Engineer: The surface this nanobody covers is mostly helical, with lysine and arginine side chains beside a hydrophobic patch that reaches a neighbouring strand. It belongs to the cytotoxic translational repressor of a toxin-antitoxin stability system from Methanomicrobiales.

The target sequence is MKVNIDRRALQYVNDLPEKDRRIVKQHLLKLEDPYTAPDVELLQNGHCRMHIAHSYTAFFDVMPGGIVNILEVMTIEEAHKRYKRFGK

The starting nanobody is EVQLVESGGGLVQPGGSLRLSCAASGRVSGIIGMGWFRQAPGQEREFVALIGVGIGLTDYSDSAKGRFTISRDNAKNTVYLQMNSLKPEDTGVYFCAAHLRGSLNFDYWGQGTQVTVSS

Co-folded model of the target and the binder:
Amino acid sequence: MKVNIDRRALQYVNDLPEKDRRIVKQHLLKLEDPYTAPDVELLQNGHCRMHIAHSYTAFFDVMPGGIVNILEVMTIEEAHKRYKRFGK
Amino acid sequence: EVQLVESGGGLVQPGGSLRLSCAASGRVSGIIGMGWFRQAPGQEREFVALIGVGIGLTDYSDSAKGRFTISRDNAKNTVYLQMNSLKPEDTGVYFCAAHLRGSLNFDYWGQGTQVTVSS
């Protein structure tokens, strides 16, 4: 599939410490085939989520025409805080 | 099975430049990323650079940023590392590595090419 990355998400990843940055980017490469990527879940709102090395979460969409759009990358802790606040 | 062959290593003076090449052959359709690592005697192998095959994504170690550039020739399954402003600390064996679909690690490694930066 063709994979696009949101500019702000890419900047977040580029600002990570070297080891984390490498690991996150290695996992993002797998979204070329999201159905075989590890730790992927389809959410109720239609977005997809991938956990990375028990530390990070990537949110993405699979679009018609074989396109994957990576929307956000954050820590798992940040993801839990953000969605708990919206769930209340 | 994937085979990786590095070339372009050599002896250069501090401040010089080298361009490494890594040609991939065999079952290359499964490769999603390629990278460079290096190892000095008595030290652990360390990351240098990464490039995605399908995703236009690159990364560099903090020591390589601004001096090294990774690039790929899509038609030849070949990855290059342009190394500028070389320092004695860059001395080591440089390994090409391939990252396969379905794996979390680099699965294949080349034999390495020696880079020596000395007066």
């Amino acid at each position: 599939m063709k994979v696009n990355i949101d500019r702000r998400a890419l900047q977040y990843v580029n600002d990570l410490p070297e080891k984390d940055r490498r690991i996150v980017k290695q996992h993002l490469l797998k979204l070329e085939d999201p159905y075989t990527a590890p730790d992927v879940e389809l959410l109720q709102n239609g977005h997809c989520r991938m956990h990375i090395a028990h530390s990070y979460t990537a949110f993405f969409d699979v679009m018609p025409g074989g396109i994957v759009n990576i929307l956000e990358v954050m820590t798992i802790e940040e993801a839990h805080k953000r969605y708990k606040r919206f769930g209340k | 099975e994937v085979q990786l062959v590095e070339s372009g290593g050599g002896l250069v003076q501090p401040g010089g430049s080298l361009r490494l090449s890594c040609a991939a052959s065999g079952r290359v359709s499964g490769i999603i990323g390629m990278g460079w690592f290096r190892q000095a005697p008595g030290q652990e192998r360390e990351f240098v650079a990464l490039i995605g095959v399908g995703i236009g994504l690159t990364d560099y170690s903090d020591s390589a940023k601004g001096r090294f550039t990774i690039s790929r020739d899509n038609a030849k399954n070949t990855v290059y590392l342009q190394m500028n402003s070389l320092k004695p600390e860059d001395t080591g064996v440089y390994f090409c590595a391939a990252h396969l679909r379905g794996s979390l690690n680099f699965d294949y490694w080349g034999q390495g090419t020696q880079v020596t930066v000395s007066s």

Analyst: Residues are numbered sequentially along each chain, without an antibody numbering scheme. Every structure, and every gain or loss we discuss, is computed rather than measured.

Engineer: What does Gly52His+Asp59Pro do in the binder's CDR2?

Analyst: It is expected to reduce affinity greatly. Asp59 forms salt bridges with target Arg21 and Lys25, while Gly52 just grazes target Leu29. The mutant has no reliable pose. Proline removes the charge and constrains the backbone, and histidine may crowd the leucine, so either could be responsible.

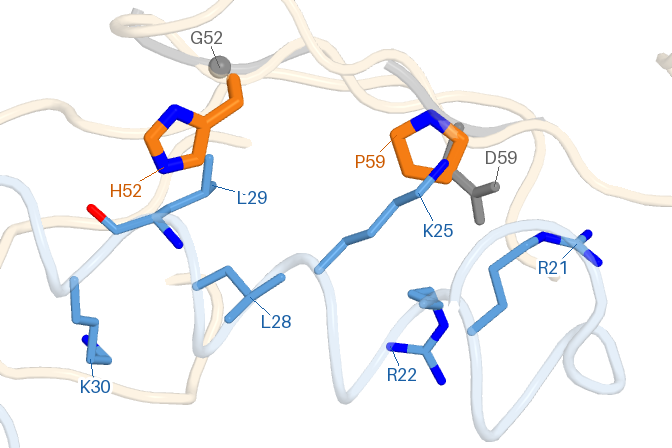
Gly52His+Asp59Pro is laid onto the earlier pose near target Arg21, Lys25 and Leu29, with old side chains gray, new ones orange and target residues blue. Dashes in these pictures mark polar contacts in a single prediction; only those that persist from model to model count as bonds in the text.

Engineer: How about Ile32Asp+Leu57Ala, spanning CDR1 and CDR2?

Analyst: That scores far below the starting design. Ile32 rests against target Leu29 and Lys30, and Leu57 against target Lys25 and Leu29. With one made charged and the other shortened, no dependable complex emerges, plausibly because the target leucine loses its hydrophobic cover.

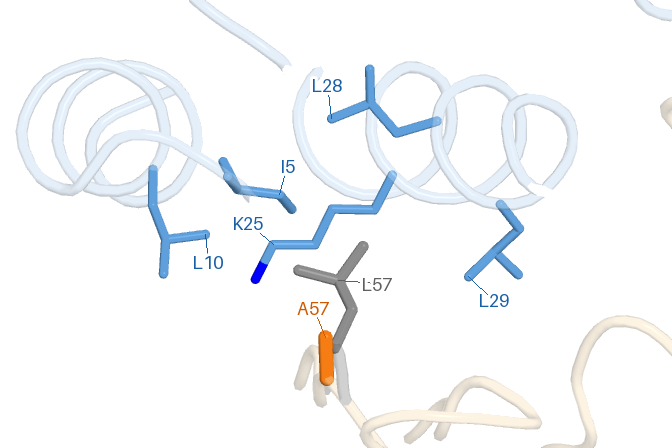
Leu57Ala is overlaid on the earlier pose, with target Lys25, Leu28 and Leu29.

Engineer: And Ile32Lys alone?

Analyst: It scores below the start, which remains the running best. Lysine trades the packing against target Leu29 and Lys30 for a salbridge to target Glu32, and binder residues 99 and 100 gain hydrogen bonds to target Lys30. Those polar gains apparently do not repay the lost hydrophobic contact.

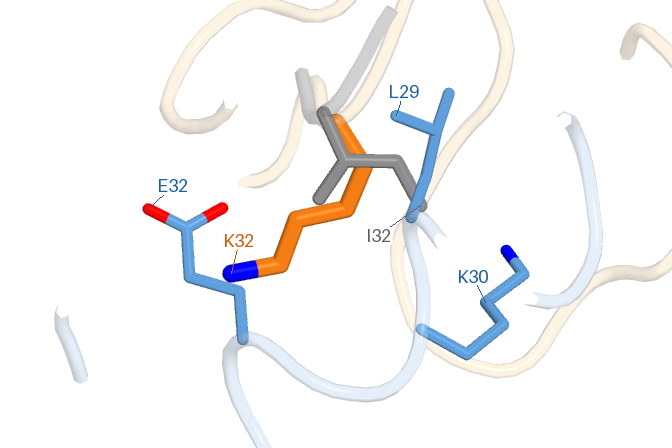
Ile32Lys is shown with target Leu29, Lys30 and Glu32.

Engineer: What happens in CDR3 with Ser103Ala+Leu104Glu?

Analyst: This pair is expected to enhance affinity and becomes the running best. Position 103 keeps its backbone hydrogen bond to target Lys30. Leu104 lightly brushes target Gln26, His27 and Lys30, whereas Glu104 brushes only Lys30. An acid may suit that lysine's neighbourhood better than a loosely packed leucine, but the contacts do not clearly explain the gain.

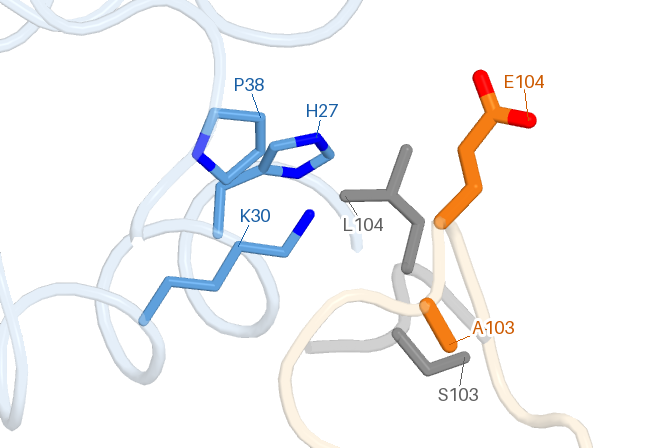
Ser103Ala+Leu104Glu appears beside target His27, Lys30 and Pro38.

Engineer: From there, what about Leu57Lys+Thr58Asp in CDR2?

Analyst: Predicted affinity falls sharply. In the running best, Leu57 lies against target Ile5, Lys25 and Leu29, and Thr58 has a backbone hydrogen bond to target Lys25. The mutant cannot be placed with confidence. A lysine seems poorly suited to hydrophobic neighbours and a nearby positive charge, though the aspartate may contribute too.

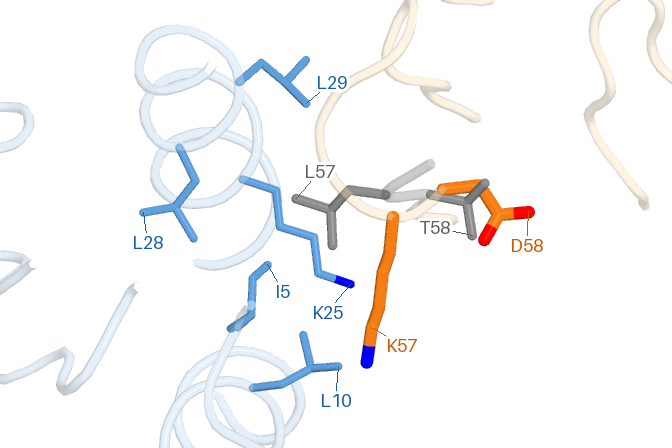
Leu57Lys+Thr58Asp is laid onto the earlier pose near target Ile5, Lys25 and Leu29.

Engineer: How does Ile32Thr+Phe106Tyr fare, in CDR1 and CDR3?

Analyst: It scores far below the running best. Ile32 covers target Leu29 and Lys30, and Phe106 leans on target Gln26. Each replacement brings a hydroxyl into a packing contact, which may be costly without a hydrogen-bond partner. The new pose is too uncertain to confirm that.

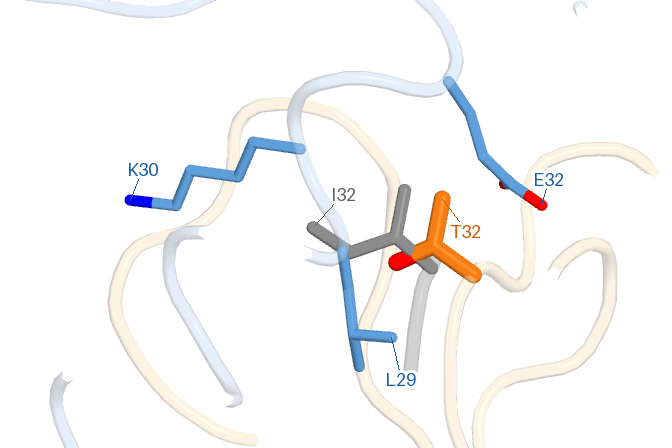
Ile32Thr is drawn with target Leu29, Lys30 and Glu32.

Engineer: What does Gly52Asn do by itself in CDR2?

Analyst: It is expected to reduce affinity greatly. The glycine only skims target Leu29, yet asparagine leaves no credible pose. This position probably has little room for a side chain, or needs a backbone shape that glycine adopts easily. Either reading also fits the earlier mutant carrying histidine here.

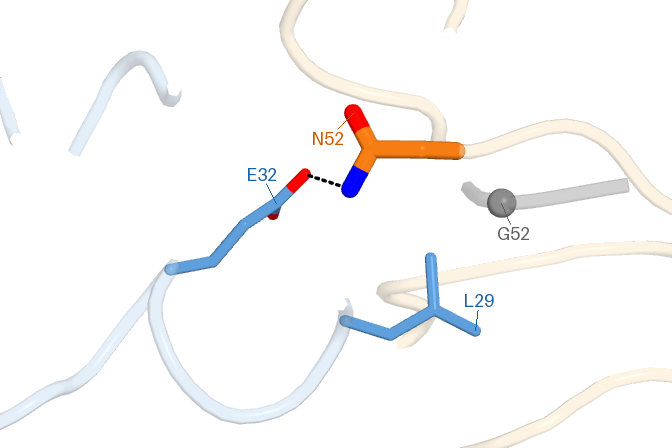
Gly52Asn is shown near target Leu29 and Glu32.

Engineer: And Ile32Val+Ile55Pro, across CDR1 and CDR2?

Analyst: The mutant scores far below the running best, with no settled pose. Ile55 ordinarily nestles against target Val3, Leu29 and Glu32, while Ile32 meets target Leu29 and Lys30. Valine shortens one contact and proline may distort the loop carrying the other, but their effects cannot be separated.

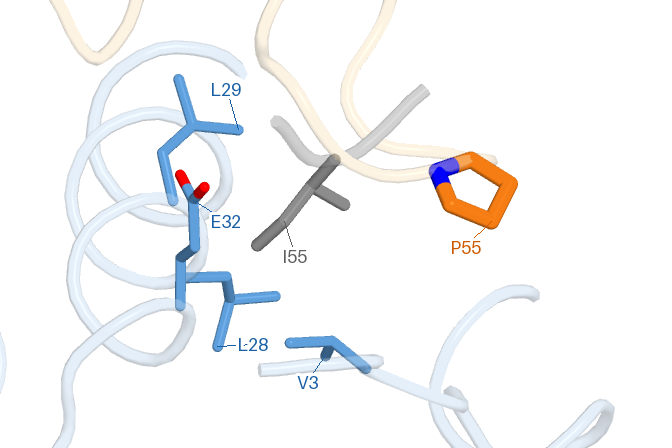
Ile55Pro is overlaid on the earlier pose beside target Val3, Leu29 and Glu32.

Engineer: What about Ile55Thr+Arg101Met, in CDR2 and CDR3?

Analyst: A large drop in affinity is predicted. Threonine puts a smaller, more polar group where Ile55 meets target Val3 and Leu29. Methionine removes the charge of Arg101, which has only glancing contact with target Asp33 and Thr36. Both changes could matter, and there is no trustworthy pose to distinguish them.

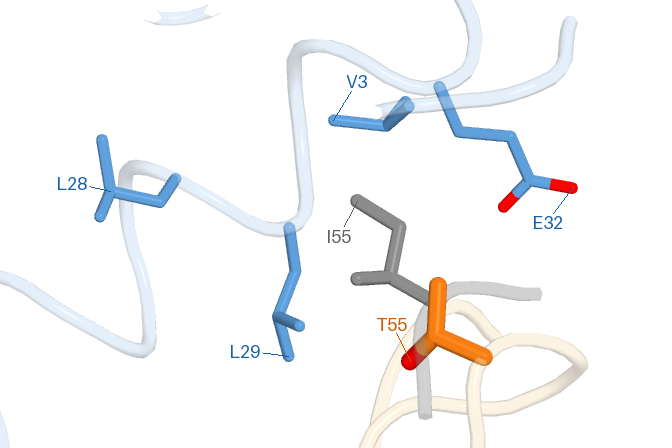
Ile55Thr is laid onto the earlier pose with target Val3, Leu28 and Leu29.

Engineer: How does Gly33Arg+Phe106Tyr compare, in CDR1 and CDR3?

Analyst: It scores far below the running best, and its placement is unresolved. Gly33 sits just within reach of target Leu29, where arginine would add bulk and charge. However, the tyrosine replacing Phe106 at target Gln26 also appears in an earlier low-scoring pair, so arginine cannot take the blame alone.

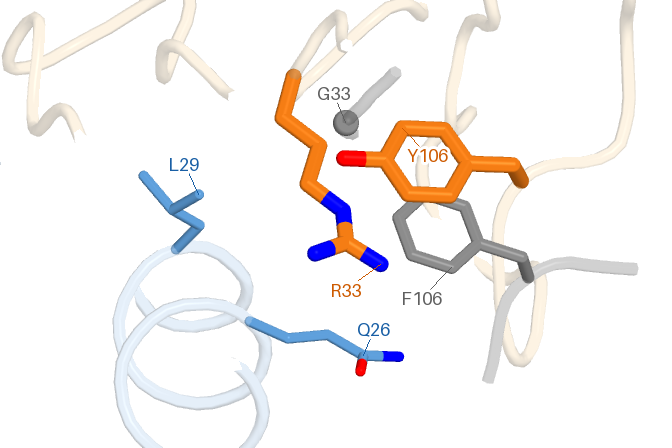
Gly33Arg+Phe106Tyr appears with target Gln26 and Leu29.

Engineer: What does Gly54Asn do in CDR2?

Analyst: It is expected to enhance affinity and is carried forward. Glycine hardly reaches target Glu32, whereas asparagine packs against it and forms a hydrogen bond, the likely source of the gain. Binder Ile32 also picks up contact with that glutamate, although binder Ala103 loses its backbone hydrogen bond to target Lys30.

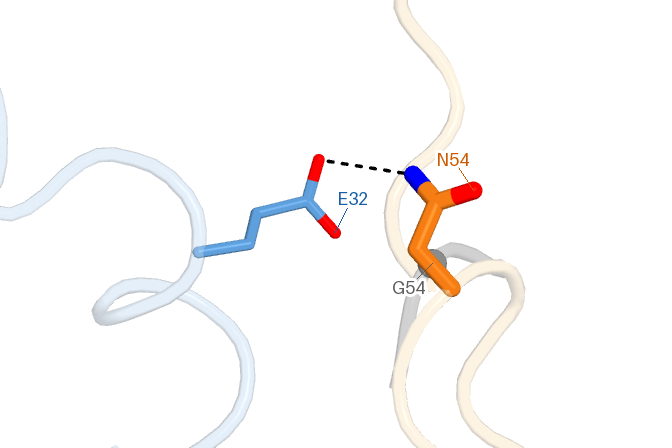
Gly54Asn is shown beside target Glu32.

Engineer: And Val28Thr+Gly56Val, in CDR1 and CDR2?

Analyst: That scores above the running best and takes its place. Binder position 28 has no stable target contact before or after, and position 56 goes from none to a light touch on target Val3. Elsewhere, binder Arg101 gains packing against target Glu32. The loops may settle differently, but the direct contacts explain little, and neither replacement is isolated.

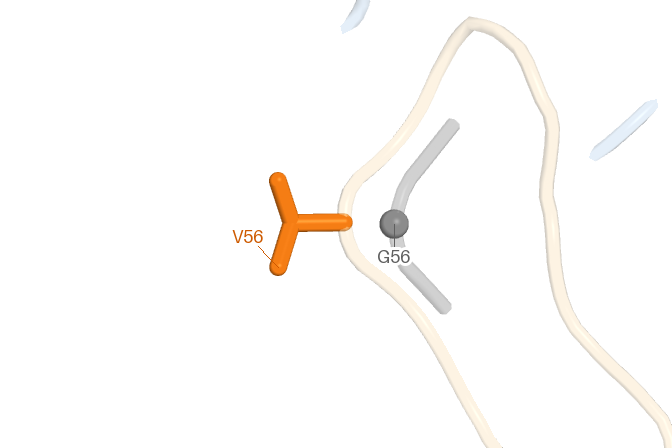
Gly56Val is shown with no target residue close enough to be drawn.

Engineer: What happens with Thr58His+Asp59Glu in CDR2?

Analyst: The pair is expected to reduce affinity. His58 keeps the backbone hydrogen bond to target Lys25. Glu59 keeps the salt bridges to target Arg21 and Lys25 and also reaches target Arg22, but binder Arg101 loses its packing on target Glu32. The larger side chains may shift the binder, so preserving charge need not preserve fit.

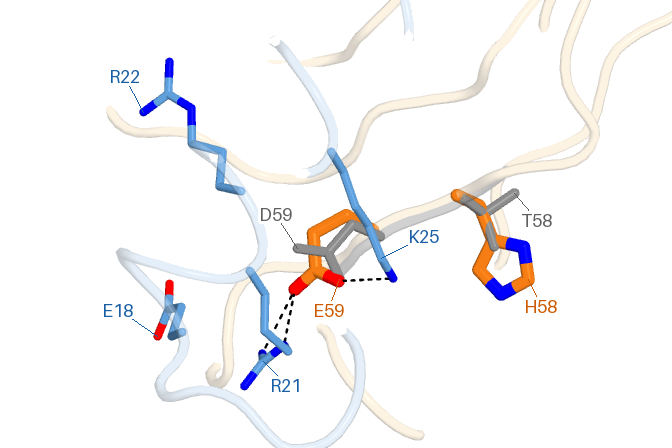
Thr58His+Asp59Glu is drawn with target Arg21, Arg22 and Lys25.

Engineer: How about Arg101Phe alone in CDR3?

Analyst: It scores below the running best. Arginine lies against target Glu32 and Asp33, forming a salt bridge with the former. Phenylalanine instead contacts target Lys30, Asp33, Thr36 and Ala37. Binder His99 gains a hydrogen bond to target Gln26, while binder Glu104 loses its backbone bond to target Lys30. This acidic spot seems to favor a positive charge over aromatic packing.

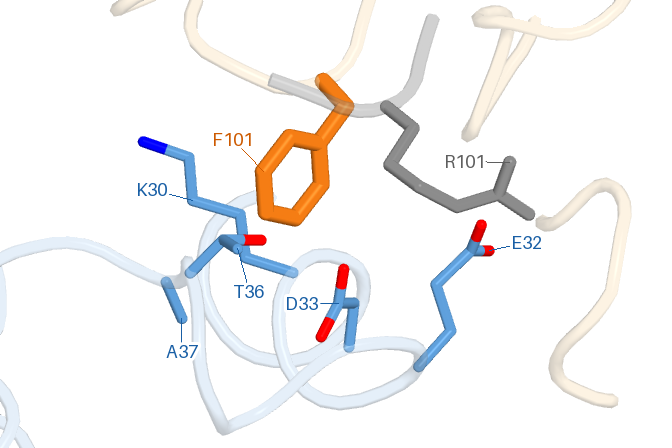
Arg101Phe appears among target Lys30, Glu32, Asp33, Thr36 and Ala37.

Engineer: And Arg101Glu+Phe106Leu in the same loop?

Analyst: That is expected to reduce affinity greatly. Glu101 places a negative charge near target Glu32 and Asp33, probably turning attraction into repulsion. Leu106 does not hold phenylalanine's contact with target Gln26. The hydrogen bonds from binder Glu104 to target Lys30 and binder Asn105 to target Gln26 also disappear, so the disruption extends along CDR3.

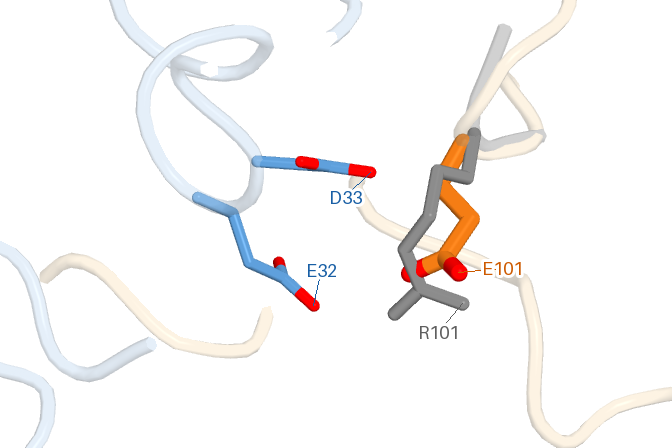
Arg101Glu is shown with target Glu32 and Asp33.

Engineer: What does Ile32Asp+Leu57Asp do, across CDR1 and CDR2?

Analyst: It scores far below the running best and yields no reliable arrangement. At this stage Ile32 contacts target Leu29, Lys30 and Glu32, and Leu57 rests on target Lys25. Although both positions neighbour lysines, they seem to need nonpolar bulk, which aspartate cannot supply.

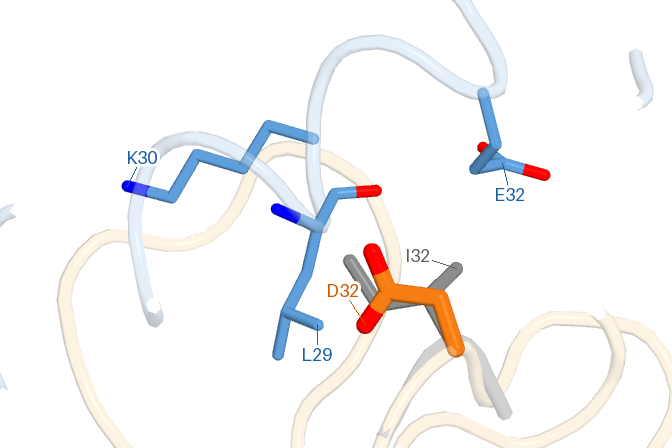
Ile32Asp is overlaid on the earlier pose near target Leu29, Lys30 and Glu32.

Engineer: How does Asn54Met+Ile55Thr fare in CDR2?

Analyst: Predicted affinity goes down. Met54 keeps the main-chain hydrogen bond with target Val3 and contacts target Met1, Lys2 and Glu32, but loses asparagine's hydrogen bond to that glutamate. Thr55 still meets target Val3 and Leu29. Binder Val56 gains a main-chain bond to target Val3, and binder Leu57 gains packing on target Leu28 and Leu29. In CDR3, however, Arg101 loses packing on target Glu32 and Glu104 loses its bond to target Lys30. The losses apparently outweigh the additions.

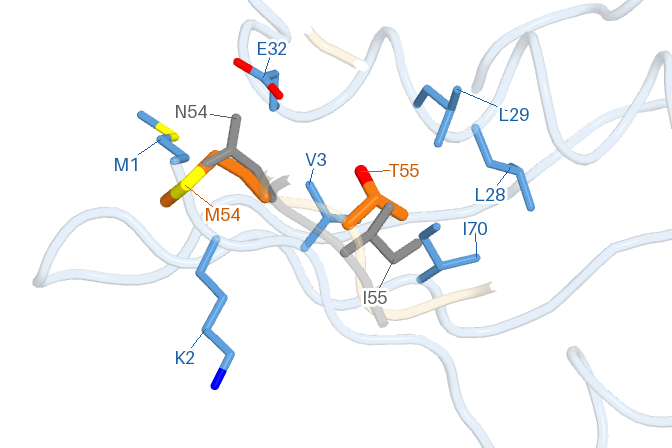
Asn54Met+Ile55Thr is drawn with target Met1, Lys2, Val3, Leu29 and Glu32.

Engineer: And Ile55Leu+Ala103Val, in CDR2 and CDR3?

Analyst: It scores below the running best. Leu55 retains target Val3 and Leu29 and adds target Ile5 and Leu28, while position 103 only grazes target Lys30 either way. Binder Arg101 again loses packing on target Glu32. That may matter, since the contacts at the replaced positions do not explain the decline.

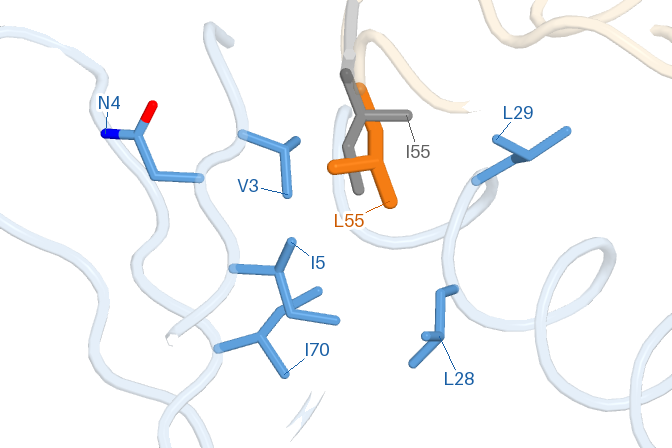
Ile55Leu appears beside target Val3, Ile5, Leu28 and Leu29.

Engineer: Which design is best overall?

Analyst: The one carrying Val28Thr+Gly54Asn+Gly56Val+Ser103Ala+Leu104Glu. It scores far above the start, and its interface is predicted with confidence.

Its sequence is EVQLVESGGGLVQPGGSLRLSCAASGRTSGIIGMGWFRQAPGQEREFVALIGVNIVLTDYSDSAKGRFTISRDNAKNTVYLQMNSLKPEDTGVYFCAAHLRGAENFDYWGQGTQVTVSS

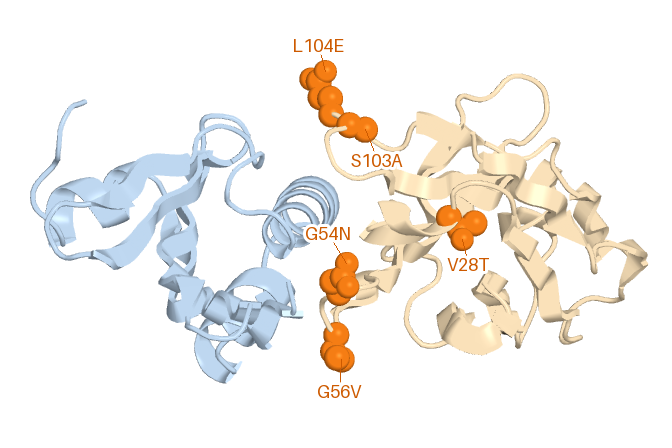
The whole final complex shows the target in pale blue and the binder in pale orange, with side chains that differ from the start as orange spheres.

Engineer: So what does this target want from a binder?

Analyst: The predictions favor a hydrophobic centre, with binder Ile32, Ile55 and Leu57 covering the area around target Val3, Lys25 and Leu29. Glycine is preferred at binder position 52, and perhaps at 33, where the evidence comes only from a pair.

Around that centre they favor matched polar groups. Binder Asp59 pairs with target Arg21 and Lys25, supported by the framework's Asp62 at target Arg21. Target Glu32 takes a hydrogen bond from binder Asn54 and a salt bridge from binder Arg101. In CDR3, Glu104 has a backbone bond to target Lys30, while His99, Asn105 and the aromatic Phe106 meet target Gln26.

The predictions argue against charges in the hydrophobic centre and, from paired replacements, against proline in CDR2, an acid at binder position 101 or a substitute for Phe106. Extra contacts are not favored when they come at the cost of those with target Glu32.